# A Nanobody Against Archaeal Rpo11

How does a protein grip a surface that puts greasy side chains right beside charged ones? Covering the first is favorable, but covering the second strips away water that polar partners must replace. That was the problem posed by our site on Rpo11, a subunit of archaeal DNA-directed RNA polymerase. Every structure and binding effect here was predicted by a model, and none should be taken as an experimental result.

Our target sequence was: MEEGDIKMKVVERNENELRLEIEGEENTLLAPLTSKLLENENVDLATNSMTHSLLGNSILYVKMKKGDALEAVESAATSLASDFEEFGRKYRAAIV

Our starting nanobody was: QVQLVESGGGLVQAGGSLRLSCAASGILFDFMMMAWYRQDPGKQRALVARILDTGVTVYDDSVKGRFTISRDNAKNTVHLQMNSLKPEDTAVYYCNALDQFTGEQYWGQGTQVTVSS

Structure prediction before any mutation:
Amino acid sequence: MEEGDIKMKVVERNENELRLEIEGEENTLLAPLTSKLLENENVDLATNSMTHSLLGNSILYVKMKKGDALEAVESAATSLASDFEEFGRKYRAAIV
Amino acid sequence: QVQLVESGGGLVQAGGSLRLSCAASGILFDFMMMAWYRQDPGKQRALVARILDTGVTVYDDSVKGRFTISRDNAKNTVHLQMNSLKPEDTAVYYCNALDQFTGEQYWGQGTQVTVSS
């Protein structure tokens, strides 16, 4: 279920490349998402860049060495979400 | 001005070793994703190894266990230790730096690695 009013548009997709334009006031999650993609051995390149100085329009670009780019992005997002869940557990355990 | 300078390439016999070095200037090295790519004639450059700003490393399957990428943030250098070299490793090797926040990429001029039988 989408709650943050994050809008995404596929700008380009072919056999092993994907460009997503992501609209939003702040795209703070794109840098950690890109880092997760770059940890994937099947990802040749992942970048995020601003298309425009307005309010955080960003392009997420992924080039795959092999495998599907949308699946790689989904896997990276799931892994990032898991990292945040683990942080929350450790934080709760550390405070009294 | 950004500059990446590769060194350490050359001719080596199969089974031998080489150590590639990449000296970087003009970038905020500690925050860059660094990588080595290879290029064969008529082909696009292909990832060989990457080391993230966090120190996490990624390798192409063909070089796992034989190549090791490392970085020295104090000296702004990235290295690729290439062991157990095979004739198939023959290529021009390029140092690459990626700024994941801007999407900017920087490339060196390449260093030739030739592995003879």

Residues were numbered sequentially along each chain, with no antibody scheme. On the target, a helix carried Ala31, Thr34, Ser35, Leu38 and Glu39, a loop carried Glu41 and Val43, and a strand ran from Asp44 to Asn48. The nanobody met them with its binding loops (CDRs) and its framework. Each round altered binder residues in the best design so far, the current lead, and was judged against it.

## 1. p.Leu52Tyr

It was through p.Leu52Tyr that the binder was first modified, and its predicted affinity fell sharply. Leu52, in CDR2, had rested against Leu38 and Glu39 of the target helix. With tyrosine, the model could not place the binder reliably, so there were no new contacts to read. Perhaps the larger, rigid ring lacked room.

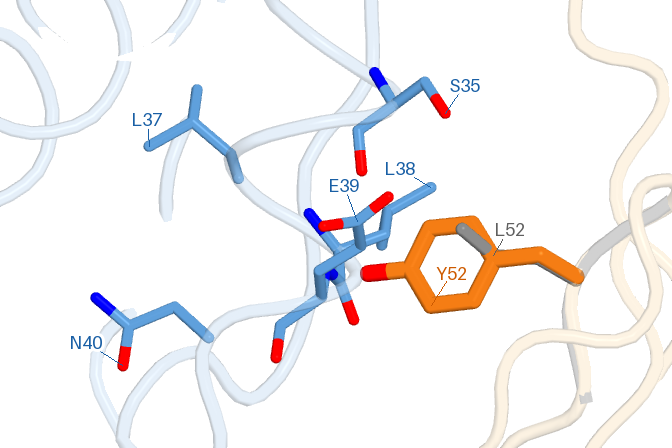
Here p.Leu52Tyr is overlaid on the earlier pose near Leu38 and Glu39, with the old side chain gray, the new one orange and target residues blue. These views use one predicted model apiece and draw its polar contacts as dashes; the discussion ignores those that don't recur across predictions.

## 2. p.Leu52Phe

With p.Leu52Phe applied, predicted binding was greatly reduced. Again, leucine's fit against the target's Leu38 and Glu39 gave way to an uncertain pose. Phenylalanine lacks tyrosine's hydroxyl, so the likelier difficulty was the aromatic ring they share.

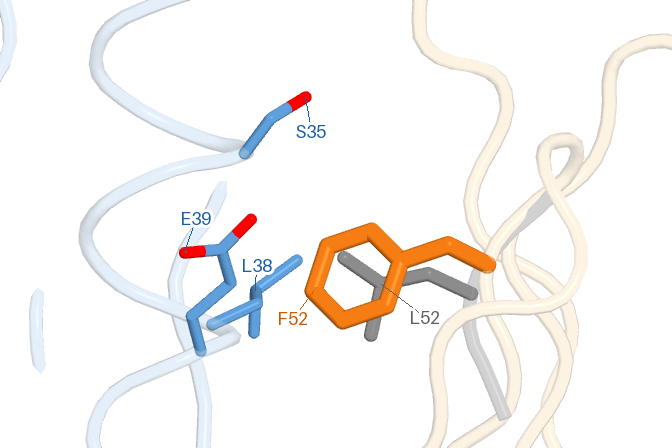
The p.Leu52Phe substitution is shown with target Ser35, Leu38 and Glu39.

## 3. p.Arg50Tyr

The predicted effect of p.Arg50Tyr on affinity was severely detrimental. Arg50, in CDR2, had lain along the target's Leu38 and hydrogen-bonded to the backbone of Val43 and Asp44. Arginine offers a hydrocarbon stem tipped with several hydrogen-bond donors, which suits exposed carbonyls. Tyrosine presumably could not reproduce that arrangement, and no dependable pose emerged.

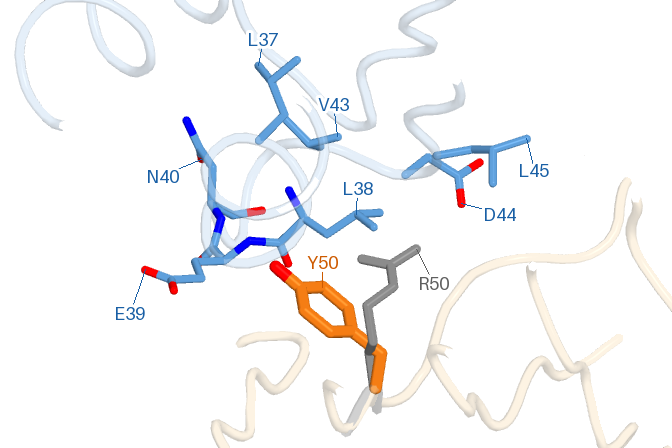
Here p.Arg50Tyr is overlaid on the earlier pose, near target Leu38, Val43 and Asp44.

## 4. p.Gly103Lys

The binder was next modified through p.Gly103Lys, and its computed affinity dropped steeply. Gly103, in CDR3, had formed a backbone-to-backbone hydrogen bond with the target's Asn48. The lysine variant had no trustworthy pose. Glycine permits close approach and unusual backbone angles, and a long side chain may have denied the loop either.

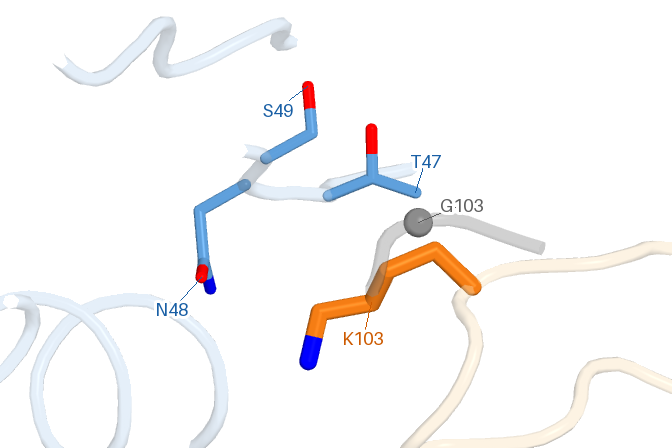
The p.Gly103Lys substitution is shown with target Thr47, Asn48 and Ser49.

## 5. p.Gln100Val

With p.Gln100Val applied, predicted binding was enhanced, and this variant became the current lead. Gln100, in CDR3, had hydrogen-bonded to the target's Asn48 through its backbone. Valine kept that bond and added contact with the target's Thr34, whose methyl group plausibly suited a compact nonpolar neighbor.

Elsewhere, the binder's Leu47 gained packing and a backbone hydrogen bond with target Asp44, and its Asp60 settled against target Lys65, while its Val56 slipped from Glu39. The benefit may therefore have extended beyond the valine itself.

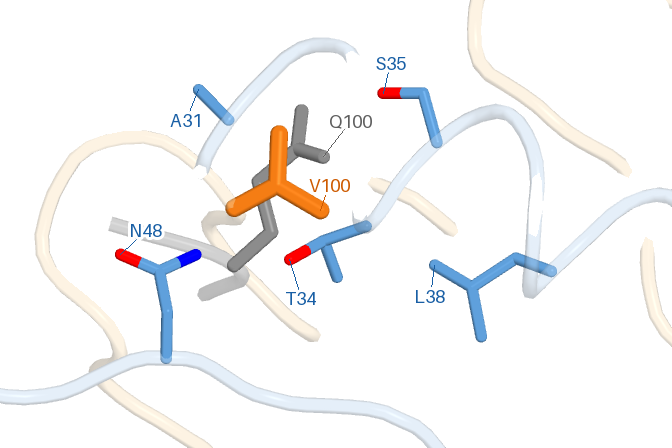
The p.Gln100Val substitution is shown with target Thr34, Leu38 and Asn48.

## 6. p.Val100Pro+p.Thr102Tyr

The expected effect of p.Val100Pro+p.Thr102Tyr, both in CDR3, was detrimental. Proline kept the backbone bond to the target's Asn48 but gave up Thr34. Tyrosine only grazed Asn48 and Ser49, little more than threonine had managed. The binder also lost Leu47's bond to Asp44, Asp60's packing with Lys65 and Asp61's salt bridge to Lys66. Neither substitution could be blamed alone.

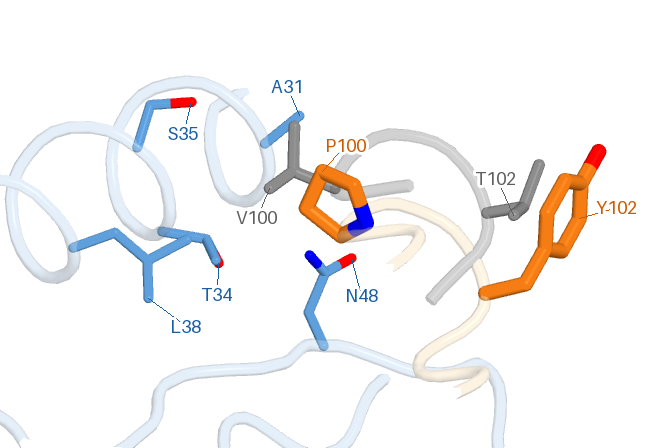
The p.Val100Pro+p.Thr102Tyr pair is shown with target Thr34 and Asn48.

## 7. p.Val56Lys

It was through p.Val56Lys that CDR2 was modified, and predicted affinity rose. Valine had by then been only brushing the target's Glu39. Lysine lay against that glutamate and formed a salt bridge with it, so reach and opposite charge together probably explained the gain. The current lead now carried Val100 and Lys56.

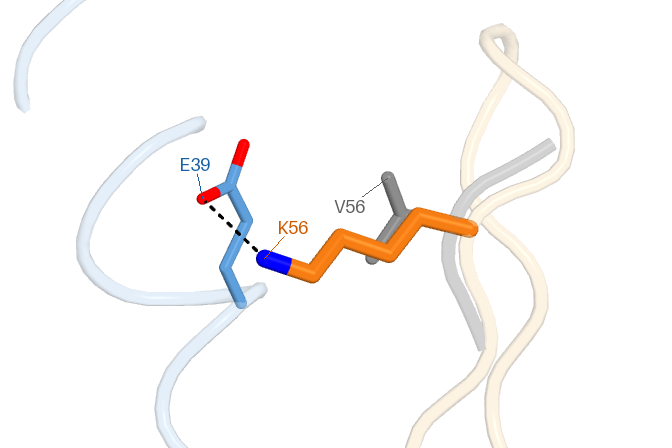
The p.Val56Lys substitution is shown with target Glu39.

## 8. p.Arg50Tyr

With p.Arg50Tyr applied to this newer lead, modelled binding was drastically reduced. Arginine had been touching the target's Leu38 and bonding to the backbone of Leu38, Val43 and Asp44. Tyrosine again left the pose unresolved, and the gains made elsewhere did not compensate.

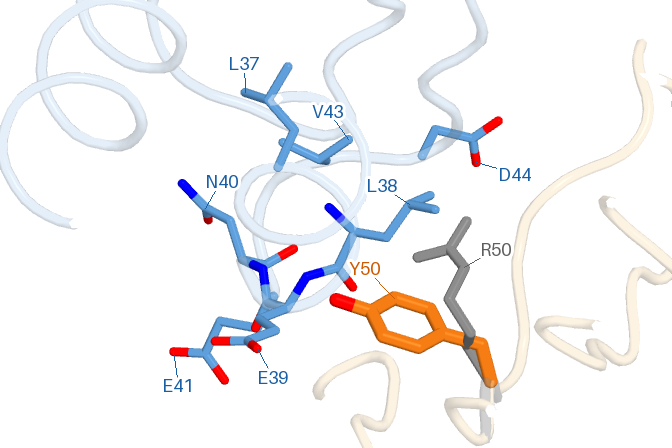
Here p.Arg50Tyr is overlaid on the earlier pose, near target Leu38, Glu39, Val43 and Asp44.

## 9. p.Gly103Tyr

The predicted effect of p.Gly103Tyr was detrimental. In the current lead, glycine made only glancing contact with the target's Asn48, whereas tyrosine pressed against Thr34, Thr47 and Asn48. But the binder's Leu98 lost Thr47, and its Val100 lost both Thr34 and the bond to Asn48. The ring apparently displaced its own neighbors. Together with the lysine result, this suggested little room for bulk.

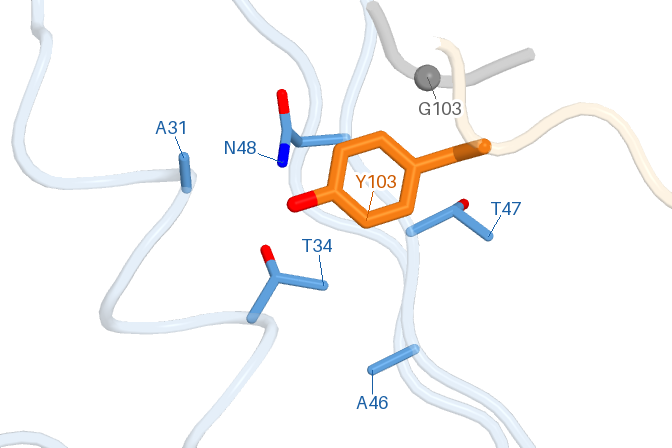
The p.Gly103Tyr substitution is shown with target Thr34, Thr47 and Asn48.

## 10. p.Lys56Val+p.Phe101Ala

The binder was modified through p.Lys56Val+p.Phe101Ala, and its computed affinity fell. Valine surrendered the salt bridge and close contact with the target's Glu39, while alanine in CDR3 scarcely reached Ala31, which phenylalanine had covered. The binder's Leu52 gained contact with Leu38 as its Leu98 lost it, and Leu47's bond to Asp44 disappeared. Undoing round 7 could have sufficed to explain the decline, so alanine's share remained unknown.

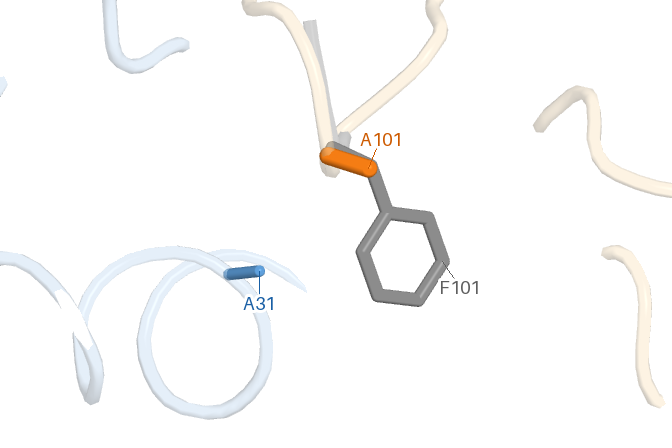
The p.Phe101Ala substitution is shown with target Ala31.

## 11. p.Arg50Met+p.Val58Asn

With p.Arg50Met+p.Val58Asn applied in CDR2, predicted binding was greatly reduced, and no reliable pose remained. Methionine resembles arginine's stem but has no donors for the backbone of the target's Leu38, Val43 and Asp44. Asparagine put a polar amide where Val58 had leaned against Glu39 and Glu41. Losing arginine was a plausible cause, though the two effects could not be separated.

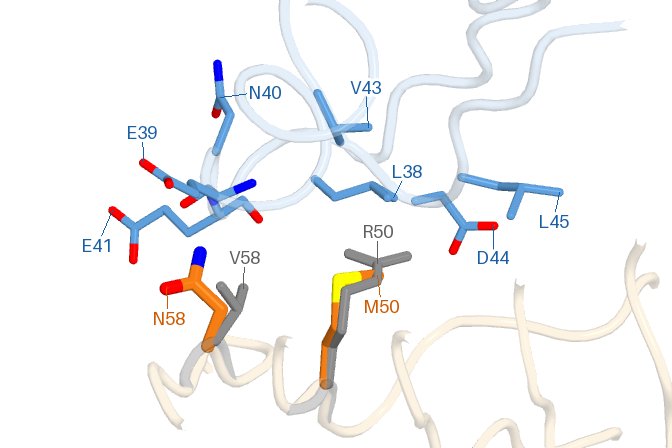
Here p.Arg50Met+p.Val58Asn is overlaid on the earlier pose, near target Leu38, Glu39, Glu41, Val43 and Asp44.

## 12. p.Thr102Asn

For p.Thr102Asn, essentially no effect on affinity was expected. Threonine and asparagine both merely skimmed the target's Asn48, so one small polar side chain seemed as acceptable as another at this edge of CDR3. The current lead kept threonine.

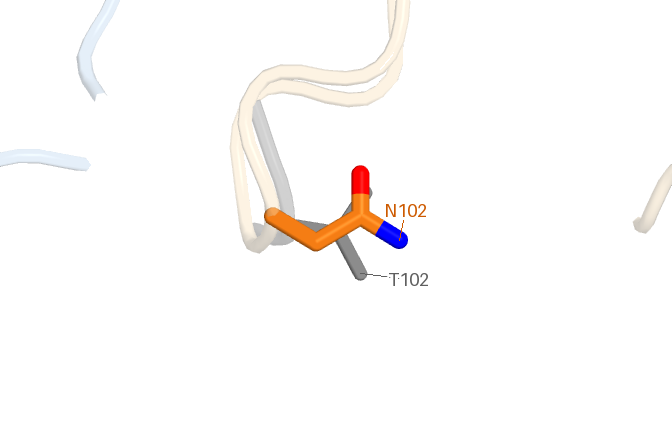
The p.Thr102Asn substitution is shown, with no target residue near enough to draw.

## 13. p.Arg50His

It was through p.Arg50His that the binder was modified next, and its predicted affinity plunged. The model found no convincing placement. Histidine can donate hydrogen bonds, but it is short and usually neutral, and probably could not span the target backbone at Leu38, Val43 and Asp44 as arginine had. Polarity alone seemed insufficient.

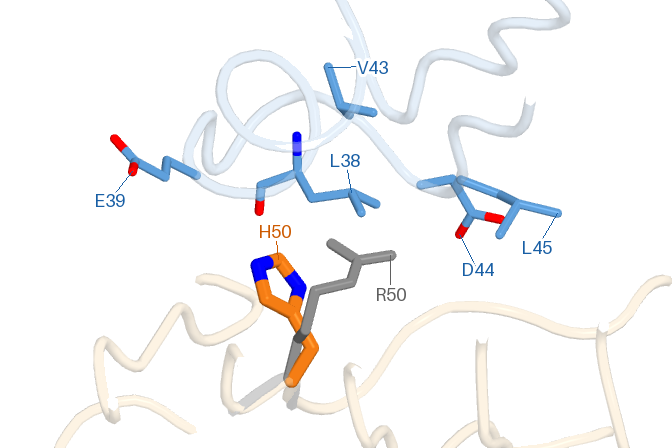
Here p.Arg50His is overlaid on the earlier pose, near target Leu38, Val43 and Asp44.

## 14. p.Lys56Ile

With p.Lys56Ile applied, modelled binding was reduced. Isoleucine still lay against the target's Glu39, as lysine had, but formed no salt bridge. Because contact survived while charge pairing did not, the comparison pointed to the positive charge as the useful feature.

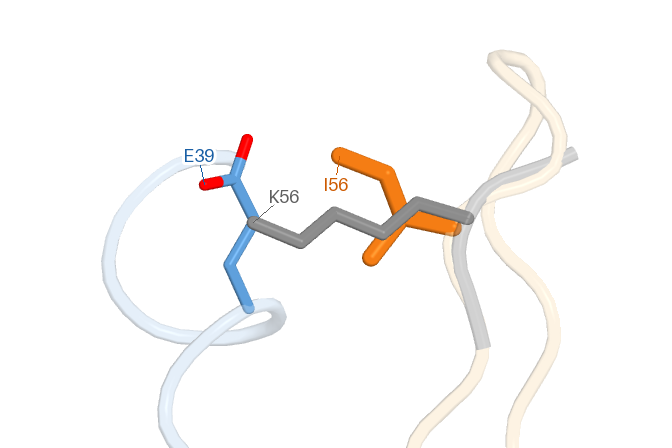
The p.Lys56Ile substitution is shown with target Glu39.

## 15. p.Phe31Gly+p.Gln105Met

The predicted effect of p.Phe31Gly+p.Gln105Met was beneficial, and both substitutions entered the current lead. The binder's position 31, in CDR1, had no lasting target contact before or after. In CDR3, methionine took over glutamine's place against the target's Leu45, while Leu98 lost touch with Leu38.

A nonpolar side chain might suit leucine better than an amide does, and glycine might have relaxed CDR1. But the contacts did not explain the gain, and neither substitution was tried alone.

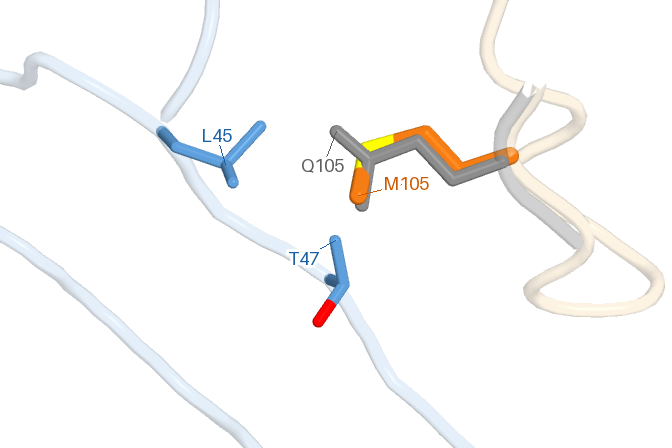
The p.Gln105Met substitution is shown with target Leu45 and Thr47.

## 16. p.Arg50Tyr+p.Phe101Ile

The binder was modified through p.Arg50Tyr+p.Phe101Ile, and its computed affinity fell sharply. Arginine's bonds to the target backbone and phenylalanine's contact with Ala31 gave way to an indeterminate pose. Tyrosine at position 50 had already done this unaided, so we learned little about isoleucine.

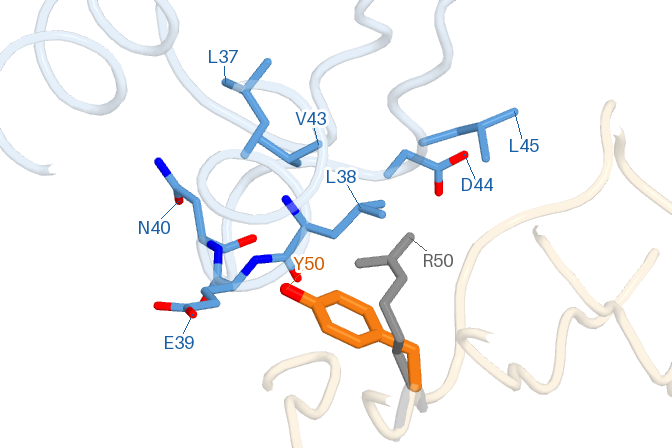
Here p.Arg50Tyr is overlaid on the earlier pose, near target Leu38, Val43 and Asp44.

## 17. p.Phe101Asn

With p.Phe101Asn applied, predicted binding was roughly maintained. Phenylalanine had sat against the target's Ala31, whereas asparagine hardly reached it. That visible hydrophobic contact therefore seemed to contribute little, and hinted that position 56 had mattered more in round 10. The current lead kept phenylalanine.

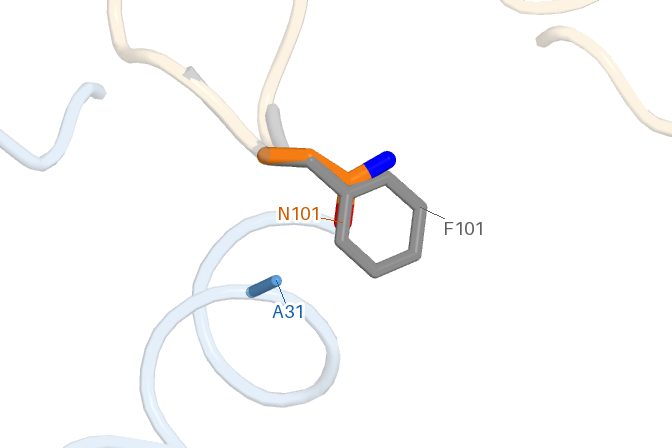
The p.Phe101Asn substitution is shown with target Ala31.

## What the target asked of a binder

The best design was that of round 15, carrying p.Phe31Gly+p.Val56Lys+p.Gln100Val+p.Gln105Met. Its predicted binding was far better than the starting nanobody's, although the modelled interface was only moderately certain.

Its sequence was: QVQLVESGGGLVQAGGSLRLSCAASGILFDGMMMAWYRQDPGKQRALVARILDTGKTVYDDSVKGRFTISRDNAKNTVHLQMNSLKPEDTAVYYCNALDVFTGEMYWGQGTQVTVSS

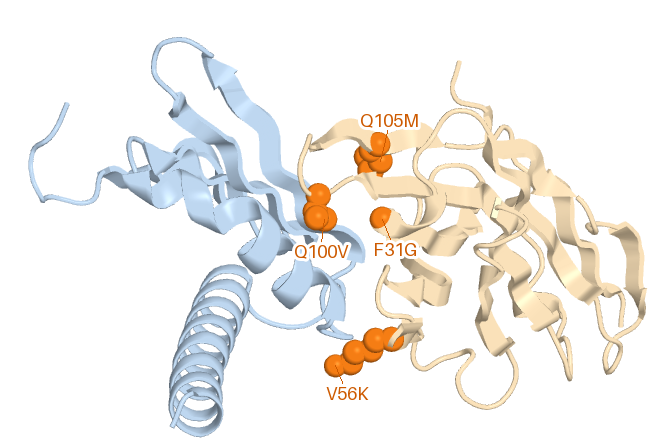
The whole final complex is shown with the target pale blue, the binder pale orange and side chains that differ from the start as orange spheres.

The predictions favored, above all, keeping the binder's Arg50, with its long reach and its donors for the target backbone at Leu38, Val43 and Asp44. Facing the target's Glu39, they favored leucine at position 52 and a positive side chain at 56. In CDR3, they favored compact, nonpolar Val100 beside Thr34, its backbone bonded to Asn48, and glycine at 103. Met105 against Leu45 was supported only jointly with Gly31, while positions 101 and 102 each tolerated asparagine.

Other binder residues supported the modelled interface without being varied: Met33 and Leu98 through packing, Tyr37 and Leu47 through hydrogen bonds to Asp44, Gln44 through one to Lys63, and Asp60 and Lys64 through salt bridges to Lys65 and Glu41.

The predictions argued against replacing Arg50, placing aromatic rings at 52, removing the charge at 56, or adding bulk at 103, where new contacts could come at the cost of existing ones.